User: How does this antibody Fv sit on its target, a bacterial TNase-like domain-containing protein?

Target: MIGAVIMCLVVAASDADTVRCADGRRVRLAGISALERDGSCNSRPYCPAMRHKQAQPIAARLTLGRTIAFRVVGKSYDRDVGENKALRCALVQSGAAVEWPRYMRRYRLRGCGR

Starting design: VH: EVQLVESGGGLIQPGGSLRLSCAASGFDLEDYQISWVRQAPGKGLEWVSVIAEFGVISYADSVKGRFTISRDNSKNTLYLQMSSLRAEDTAVYYCARLDFSPIPYWGQGTMVTVSS VL: DIQMTQSPFTLSASVGDRVTITCRASQSIRNFLNWYQQKPGKAPKLLIYATSFLNSGVPSRFSGSESGTDFTLTISSLQPEDFATYYCQQDRGLRYTFGQGTKVEIK

The two are predicted to dock like this:
Amino acid sequence: MIGAVIMCLVVAASDADTVRCADGRRVRLAGISALERDGSCNSRPYCPAMRHKQAQPIAARLTLGRTIAFRVVGKSYDRDVGENKALRCALVQSGAAVEWPRYMRRYRLRGCGR
Amino acid sequence: EVQLVESGGGLIQPGGSLRLSCAASGFDLEDYQISWVRQAPGKGLEWVSVIAEFGVISYADSVKGRFTISRDNSKNTLYLQMSSLRAEDTAVYYCARLDFSPIPYWGQGTMVTVSS
Amino acid sequence: DIQMTQSPFTLSASVGDRVTITCRASQSIRNFLNWYQQKPGKAPKLLIYATSFLNSGVPSRFSGSESGTDFTLTISSLQPEDFATYYCQQDRGLRYTFGQGTKVEIK
């Protein structure tokens, strides 16, 4: 439900921009892009340099076993699109992901520089 | 730079009320998890309350129903409204940002003394 | 709530000693365990985050490890500035909890 805040106990971090919650919900992190497992980037020219094999363990370290609040801002197939600025900025700072300007604007998100 | 500055501590009688403030600079409070943590004289650290992203709030059982955490985003200030104060609430109260960052930020603390 | 049981409560040691402090979580907290040092009249100072990562500026004589739900802070060679109280703290969820503290005193 868009606008709702959900509490996600993270049980899996499949890549640097998606987590799975204990209740079965999958959350795609709003406003960022990480490289796919095959190295592809759908956010060109805004692509991180860090490969999936390096980025995913960073995201896992930040999220696995943690309960994280997300504000649902959209839906992407069977995933909720969830906003959490602190987590987004931690991933961007680590190099595991980059901000995707189209979706930062679409979801009215404030950038990590402010 | 990130800074947290607590104020509002003092001497109060049992059953009294007091409001603590924590002024934040260098970041927007609404984007992070900010906690009150207290330490009674000669004792250990005790987590008291958190206000997290999107207004999610949690309290320690020892203060639930007596303390209210809140924030004013326009002033970038966190509050702890304490009521029905007891002697065991005597402590230094810290505000702290304990989030995804490996570097936590703590204020200097403000002393609350509950005594007849 | 997740309970953090820290031991010992007090430890007497000499400069140069190897010091070991233990913290046990009542349930799994993964690697969401931090260690803090606190000196009288000061706010706590982060030493170790995520079980074993040293915070910037922390001397390499400090280390952290885990076995299941048991977590250990080790000081390989105690220095005069290390006499302080040490706390573990879990940060897995929105209900943070601290261990009771271990005061490291000069023998």

Expert: Heavy-chain Phe54 lies against target Val5, Ala69, Phe70, Arg71 and Glu83, while heavy-chain Phe100 meets target Arg66, Ile68, Ala86 and Leu87. Light-chain Phe32 covers the stretch around target Gly65, and acidic antibody residues pair with target Arg66, Lys85 and Arg110. Numbering is sequential along each chain. All structures and binding changes here are computational predictions, unconfirmed by measurement.

User: What happens with tyrosine in place of heavy-chain Asp31, arginine in place of light-chain Phe53 and isoleucine in place of light-chain Arg92?

Expert: Asp31 forms salt bridges with target Lys85 and Arg110, Phe53 touches target Arg61, and Arg92 hydrogen-bonds to the backbone of target Gly65. The trial ranks lower than the start, which remains the reference, the best design so far. No reliable pose emerges, so contacts cannot explain the result or single out a mutation.

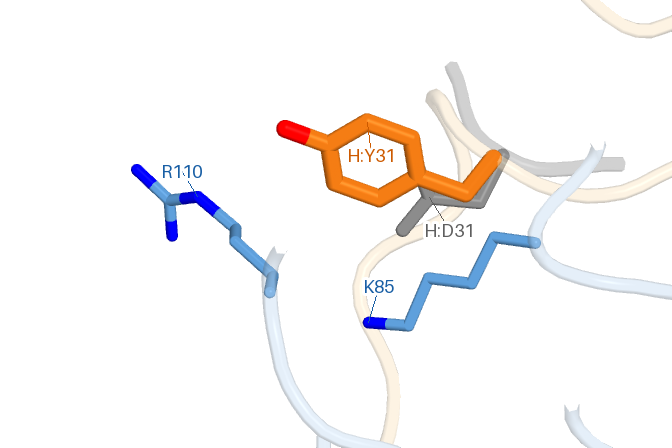
Tyrosine in place of heavy-chain Asp31 near target Lys85 and Arg110, with the old side chain gray, the new one orange and target residues blue. Here and below, any dashes link polar atoms that lie close in one sampled model; the text follows the consensus of the predictions, so the two can differ.

User: What about tyrosine in place of light-chain Phe53?

Expert: This CDR-L2 ring rests against target Arg61. The mutation is predicted to improve binding and enters the reference. Tyrosine keeps that contact, and its hydroxyl may suit the polar surroundings, though no new hydrogen bond appears.

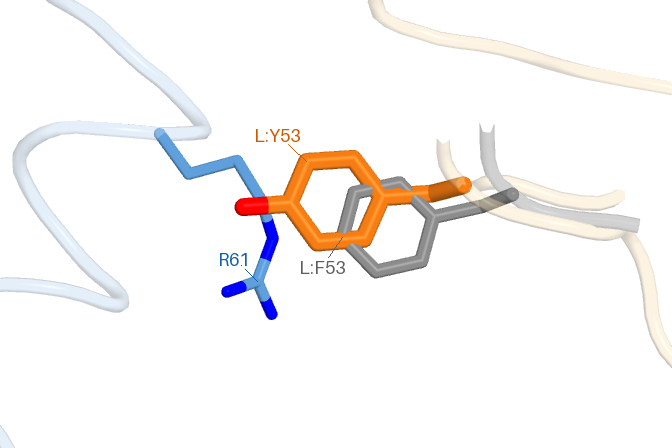
Tyrosine in place of light-chain Phe53, beside target Arg61.

User: And aspartate in place of heavy-chain Glu53?

Expert: Glu53, in CDR-H2, touches and hydrogen-bonds to target Asn84. The variant scores far below the reference, so glutamate stays. There is no dependable pose, but aspartate has the same charge and is one methylene shorter, which suggests that reach matters.

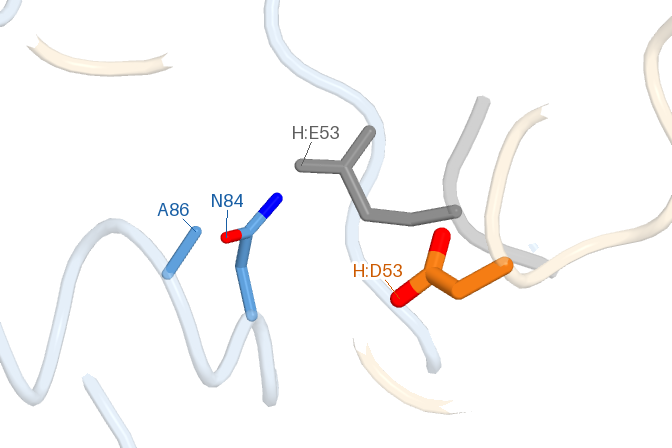
Aspartate in place of heavy-chain Glu53, with target Asn84 and Ala86.

User: How about serine in place of heavy-chain Phe100, aspartate in place of light-chain Phe32 and phenylalanine in place of light-chain Tyr53?

Expert: Phe100, in CDR-H3, contacts target Arg66, Ile68, Ala86 and Leu87. Phe32 covers target Leu64 through Arg66, and Tyr53 meets target Arg61. The combination is predicted to be strongly deleterious and is dropped. It cannot be placed with confidence. Trading two rings for small polar groups probably removes hydrophobic packing, though the individual effects are not separated.

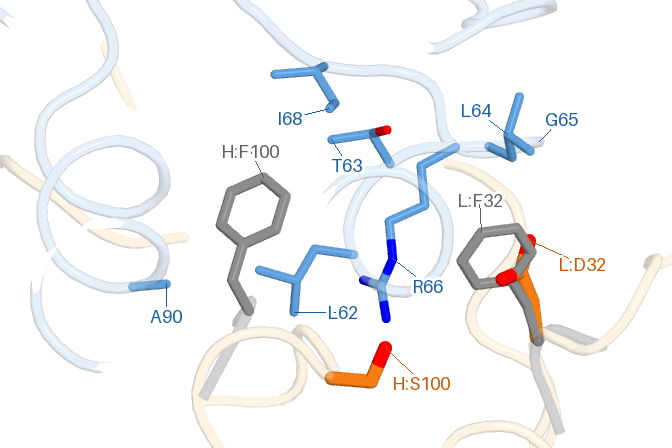
Serine in place of heavy-chain Phe100 and aspartate in place of light-chain Phe32, laid onto the earlier pose near target Leu64, Gly65, Arg66 and Ile68.

User: What does isoleucine in place of light-chain Arg92 do alone?

Expert: This CDR-L3 arginine lies against target Gly65 and bonds to its backbone. The mutant ranks higher and becomes the reference. Isoleucine instead meets target Leu9, so a nonpolar contact on that strand seems worth more than a hydrogen bond from a long, flexible side chain.

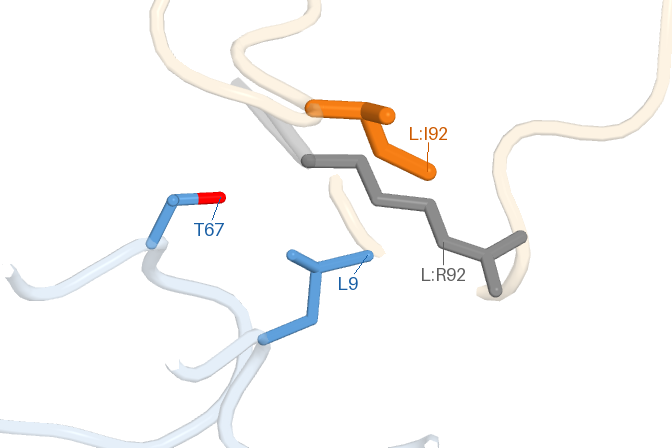
Isoleucine in place of light-chain Arg92 near target Leu9 and Thr67, with the old binder laid onto the new pose.

User: And phenylalanine in place of heavy-chain Tyr32?

Expert: Tyr32, in CDR-H1, sits on target Ala86. The mutation is predicted to stabilize the complex and is kept. The ring still meets Ala86, while the heavy-chain Leu98 backbone gains a hydrogen bond to target Arg66 and light-chain Phe32 reaches target Val10. The benefit may therefore be indirect.

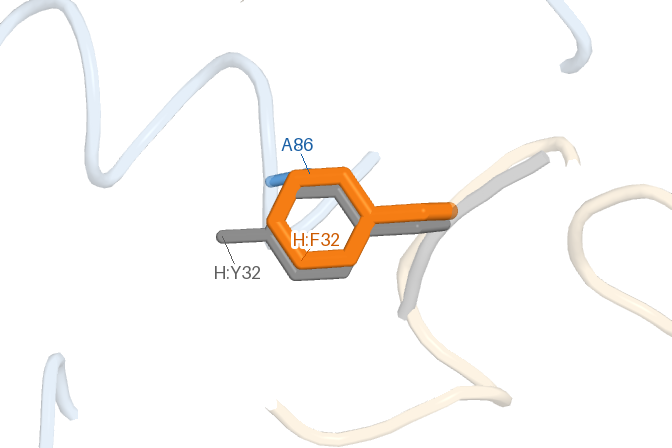
Phenylalanine in place of heavy-chain Tyr32, beside target Ala86.

User: What comes of valine in place of heavy-chain Phe54?

Expert: This CDR-H2 ring spans target Val5, Ala69, Phe70, Arg71 and Glu83. Valine ranks far lower and is discarded. No trustworthy pose results. Although hydrophobic, valine is probably too small to cover these strands.

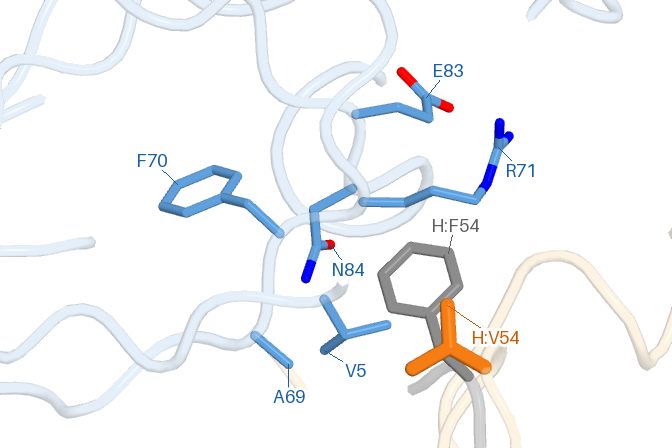
Valine in place of heavy-chain Phe54, with target Val5, Ala69, Phe70, Arg71 and Glu83.

User: How does asparagine in place of light-chain Gly93 fare?

Expert: The backbone of this CDR-L3 glycine hydrogen-bonds to target Thr67. Asparagine is predicted to impair binding severely, so glycine stays. The new residue finds no lasting contact, and the pose shifts. Some packing appears at target Leu64 and Arg66, but heavy-chain Gln33 and Leu98 lose their hydrogen bonds to target Thr67 and Arg66, respectively. The loop may need glycine's small size or backbone freedom.

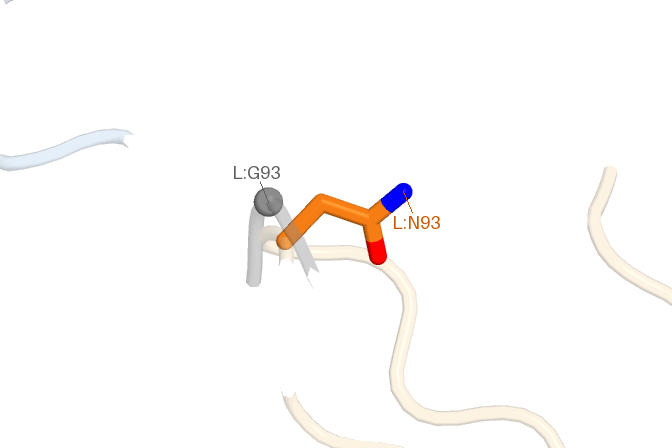
Asparagine in place of light-chain Gly93, with the old binder laid onto the new pose and no target residue close enough to draw.

User: And asparagine in place of light-chain Asp91?

Expert: In the reference, Asp91 bonds through its backbone to target Thr67. The variant scores above the reference and replaces it. Asparagine keeps that bond and adds one to the backbone of target Gly65, while light-chain Asn55 gains one to target Arg61. An amide can donate a hydrogen bond where a carboxylate cannot, which plausibly explains the gain.

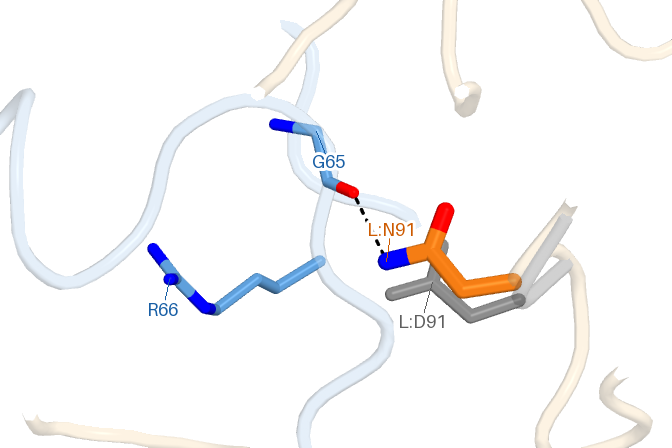
Asparagine in place of light-chain Asp91, near target Gly65 and Arg66.

User: What about isoleucine in place of light-chain Asn31?

Expert: Asn31, in CDR-L1, only grazes target Gly65. The mutation is predicted to be neutral and is not kept. Isoleucine lies against target Leu64 and Gly65, and light-chain Phe32 reaches target Val11, but the added contact brings no evident advantage.

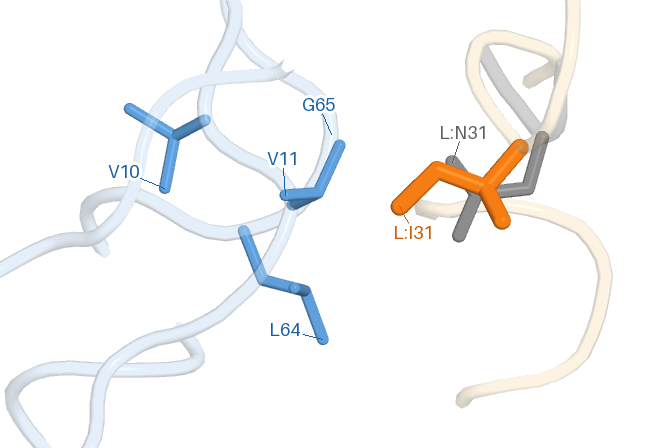
Isoleucine in place of light-chain Asn31, with target Val10, Val11, Leu64 and Gly65.

User: What follows from tyrosine in place of heavy-chain Asp31, leucine in place of heavy-chain Pro102 and phenylalanine in place of light-chain Tyr96?

Expert: Asp31 forms a salt bridge with target Lys85, Pro102 brushes target Arg61, and Tyr96 has no consistent target contact. Together the mutations are predicted to be beneficial, and all carry forward. Tyr31 lies along Lys85 and hydrogen-bonds to target Arg110, Leu102 meets target Arg66, and Phe96 still lacks a partner. Among other shifts, heavy-chain Ser101 gains a bond to the target Thr67 backbone, while heavy-chain Val56 leaves target Met7. Packing along the target's long basic side chains may help, but no single mutation can take the credit.

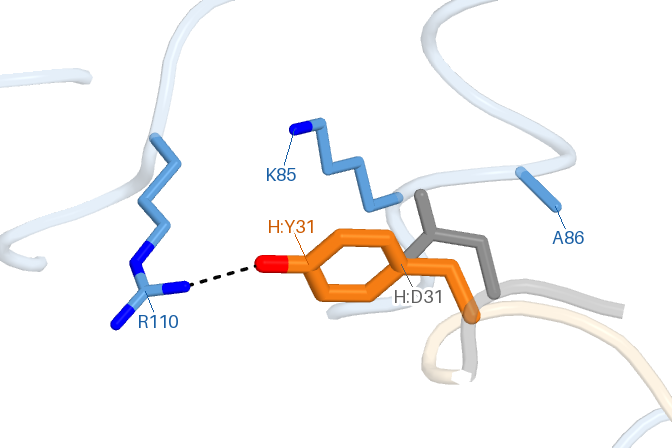
Tyrosine in place of heavy-chain Asp31, with target Lys85, Ala86 and Arg110.

User: And leucine in place of heavy-chain Phe100, histidine in place of light-chain Tyr49 and threonine in place of light-chain Leu94?

Expert: Phe100 sits among target Arg66, Ile68, Asn84, Ala86 and Leu87. Framework residue Tyr49 touches target Arg66, and Leu94 meets target Met7 and Thr67. The set is predicted to destabilize the complex greatly and is rejected. Its pose is uncertain. Each side chain shrinks, so lost packing is a reasonable guess.

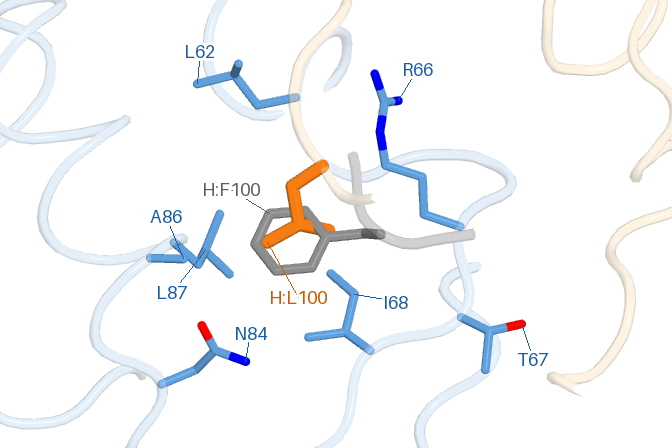
Leucine in place of heavy-chain Phe100, laid onto the earlier pose near target Arg66, Ile68, Ala86 and Leu87.

User: What of methionine in place of heavy-chain Phe100, histidine in place of light-chain Phe32 and isoleucine in place of light-chain Asn91?

Expert: Phe100 occupies that same patch, Phe32 touches target Leu9, Gly65 and Arg66, and Asn91 hydrogen-bonds to target Gly65 and Thr67. This trial scores far below the reference, which stands. Methionine still meets target Ile68, Ala86 and Leu87, and histidine keeps Leu9 and Gly65, but isoleucine makes neither of asparagine's bonds. Heavy-chain Asp99 also loses its salt bridge to target Arg66. Despite new hydrogen bonds at the methionine and histidine, the polar network probably suffers overall.

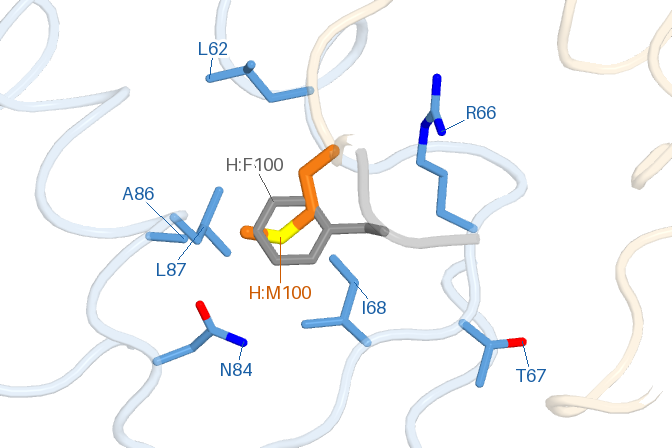
Methionine in place of heavy-chain Phe100, with target Arg66, Ile68, Ala86 and Leu87.

User: How does phenylalanine in place of light-chain Tyr53 do alone?

Expert: Tyr53 now only skims target Leu64. The variant ranks about level with the reference, so tyrosine stays. Phenylalanine makes the same faint contact, suggesting that the hydroxyl matters little once the ring is off target Arg61.

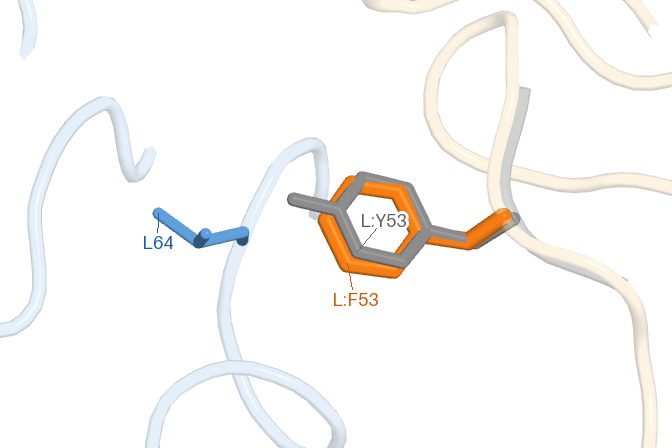
Phenylalanine in place of light-chain Tyr53, near target Leu64.

User: What about tyrosine in place of Phe32, glycine in place of Ser101 and phenylalanine in place of Ile103, all heavy-chain positions?

Expert: Phe32 rests on target Ala86, Ser101 touches target Thr67 and bonds to its backbone, and Ile103 has no stable target contact. The combination is predicted to improve binding and becomes the reference. Tyr32 keeps Ala86, Gly101 just brushes Thr67, and Phe103 gains no partner. Heavy-chain Phe100 now forms a backbone-to-backbone hydrogen bond with Thr67, while light-chain Gly93 loses its bond there. Heavy-chain Glu53 and light-chain Arg30 gain bonds to the target backbone at Ala69 and Ala22, respectively. CDR-H3 may settle differently, though each mutation's share is unknown.

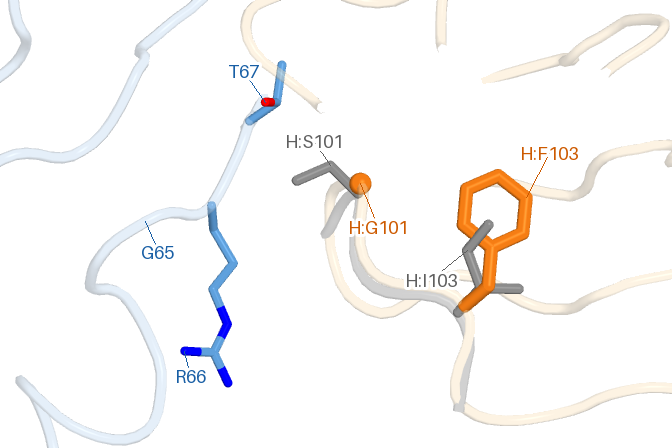
Glycine in place of heavy-chain Ser101 and phenylalanine in place of heavy-chain Ile103, with target Gly65, Arg66 and Thr67.

User: And glycine in place of heavy-chain Glu30?

Expert: Glu30 now makes only glancing contact with target Arg110. The mutation is predicted to be neutral and is left out. Glycine has no persistent contact, and heavy-chain Tyr31 loses its bond to Arg110, so this edge appears to contribute little.

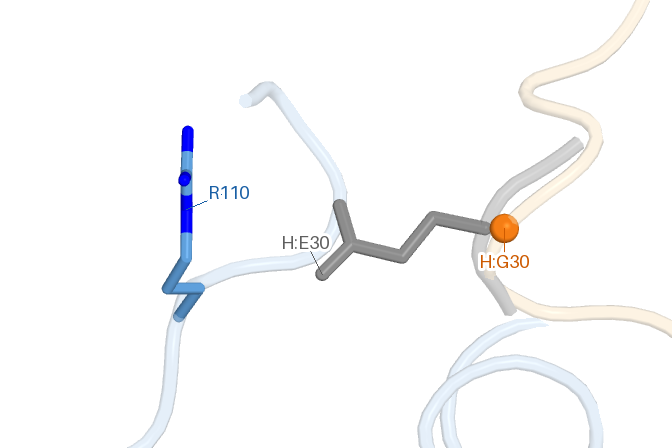
Glycine in place of heavy-chain Glu30, near target Arg110.

User: What does arginine in place of light-chain Tyr53 do?

Expert: Tyr53 still grazes target Leu64. The variant scores about the same as the reference, and tyrosine is retained. Arginine touches Leu64 just as lightly, consistent with a now peripheral position.

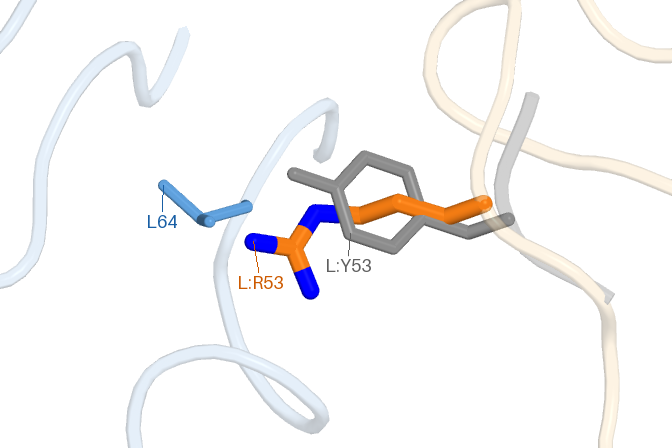
Arginine in place of light-chain Tyr53, near target Leu64.

User: Which design is best overall?

Expert: The current reference, which ranks far higher than the start: VH: EVQLVESGGGLIQPGGSLRLSCAASGFDLEYYQISWVRQAPGKGLEWVSVIAEFGVISYADSVKGRFTISRDNSKNTLYLQMSSLRAEDTAVYYCARLDFGLFPYWGQGTMVTVSS VL: DIQMTQSPFTLSASVGDRVTITCRASQSIRNFLNWYQQKPGKAPKLLIYATSYLNSGVPSRFSGSESGTDFTLTISSLQPEDFATYYCQQNIGLRFTFGQGTKVEIK

Its predicted interface is confident. It differs from the start by heavy-chain Tyr31, Gly101, Leu102 and Phe103, and light-chain Tyr53, Asn91, Ile92 and Phe96.

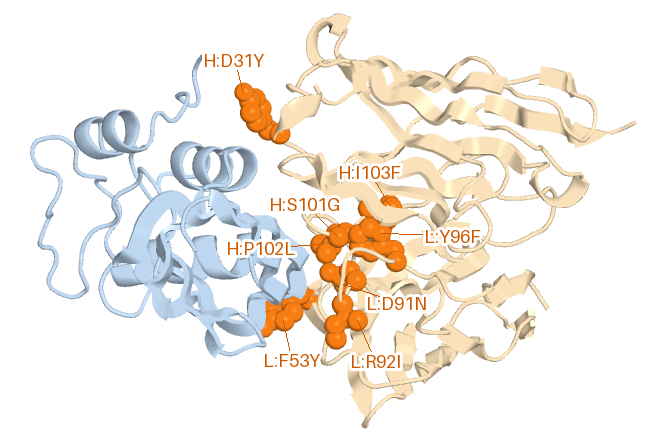
The whole final complex, with the target pale blue, the binder pale orange and side chains that differ from the start as orange spheres.

User: What does this target want from a binder?

Expert: The predictions favor aromatic packing around a hydrogen-bonded target strand, Gly65 through Ala69. Heavy-chain Phe54 covers the patch around target Val5 and Phe70, heavy-chain Phe100 covers target Ile68, Ala86 and Leu87, and light-chain Phe32 covers target Leu9, Val11 and Gly65. Support for the latter two rings comes only from combined mutations. Aliphatic light-chain Ile92 and Leu94 suit target Leu9 and Met7.

For polar contacts, they favor an amide at light-chain 91 facing target Gly65 and Thr67, and glutamate's reach at heavy-chain 53 toward target Asn84, with heavy-chain Asp99 pairing with target Arg66. Heavy-chain 30 and light-chain 31 and 53 tolerate the substitutions tried in later references.

They disfavor shrinking the central rings, shortening heavy-chain Glu53 and putting asparagine in place of light-chain Gly93. Context matters too: the first trial's mutations rank lower together, yet each later proves neutral or belongs to a higher-ranking design.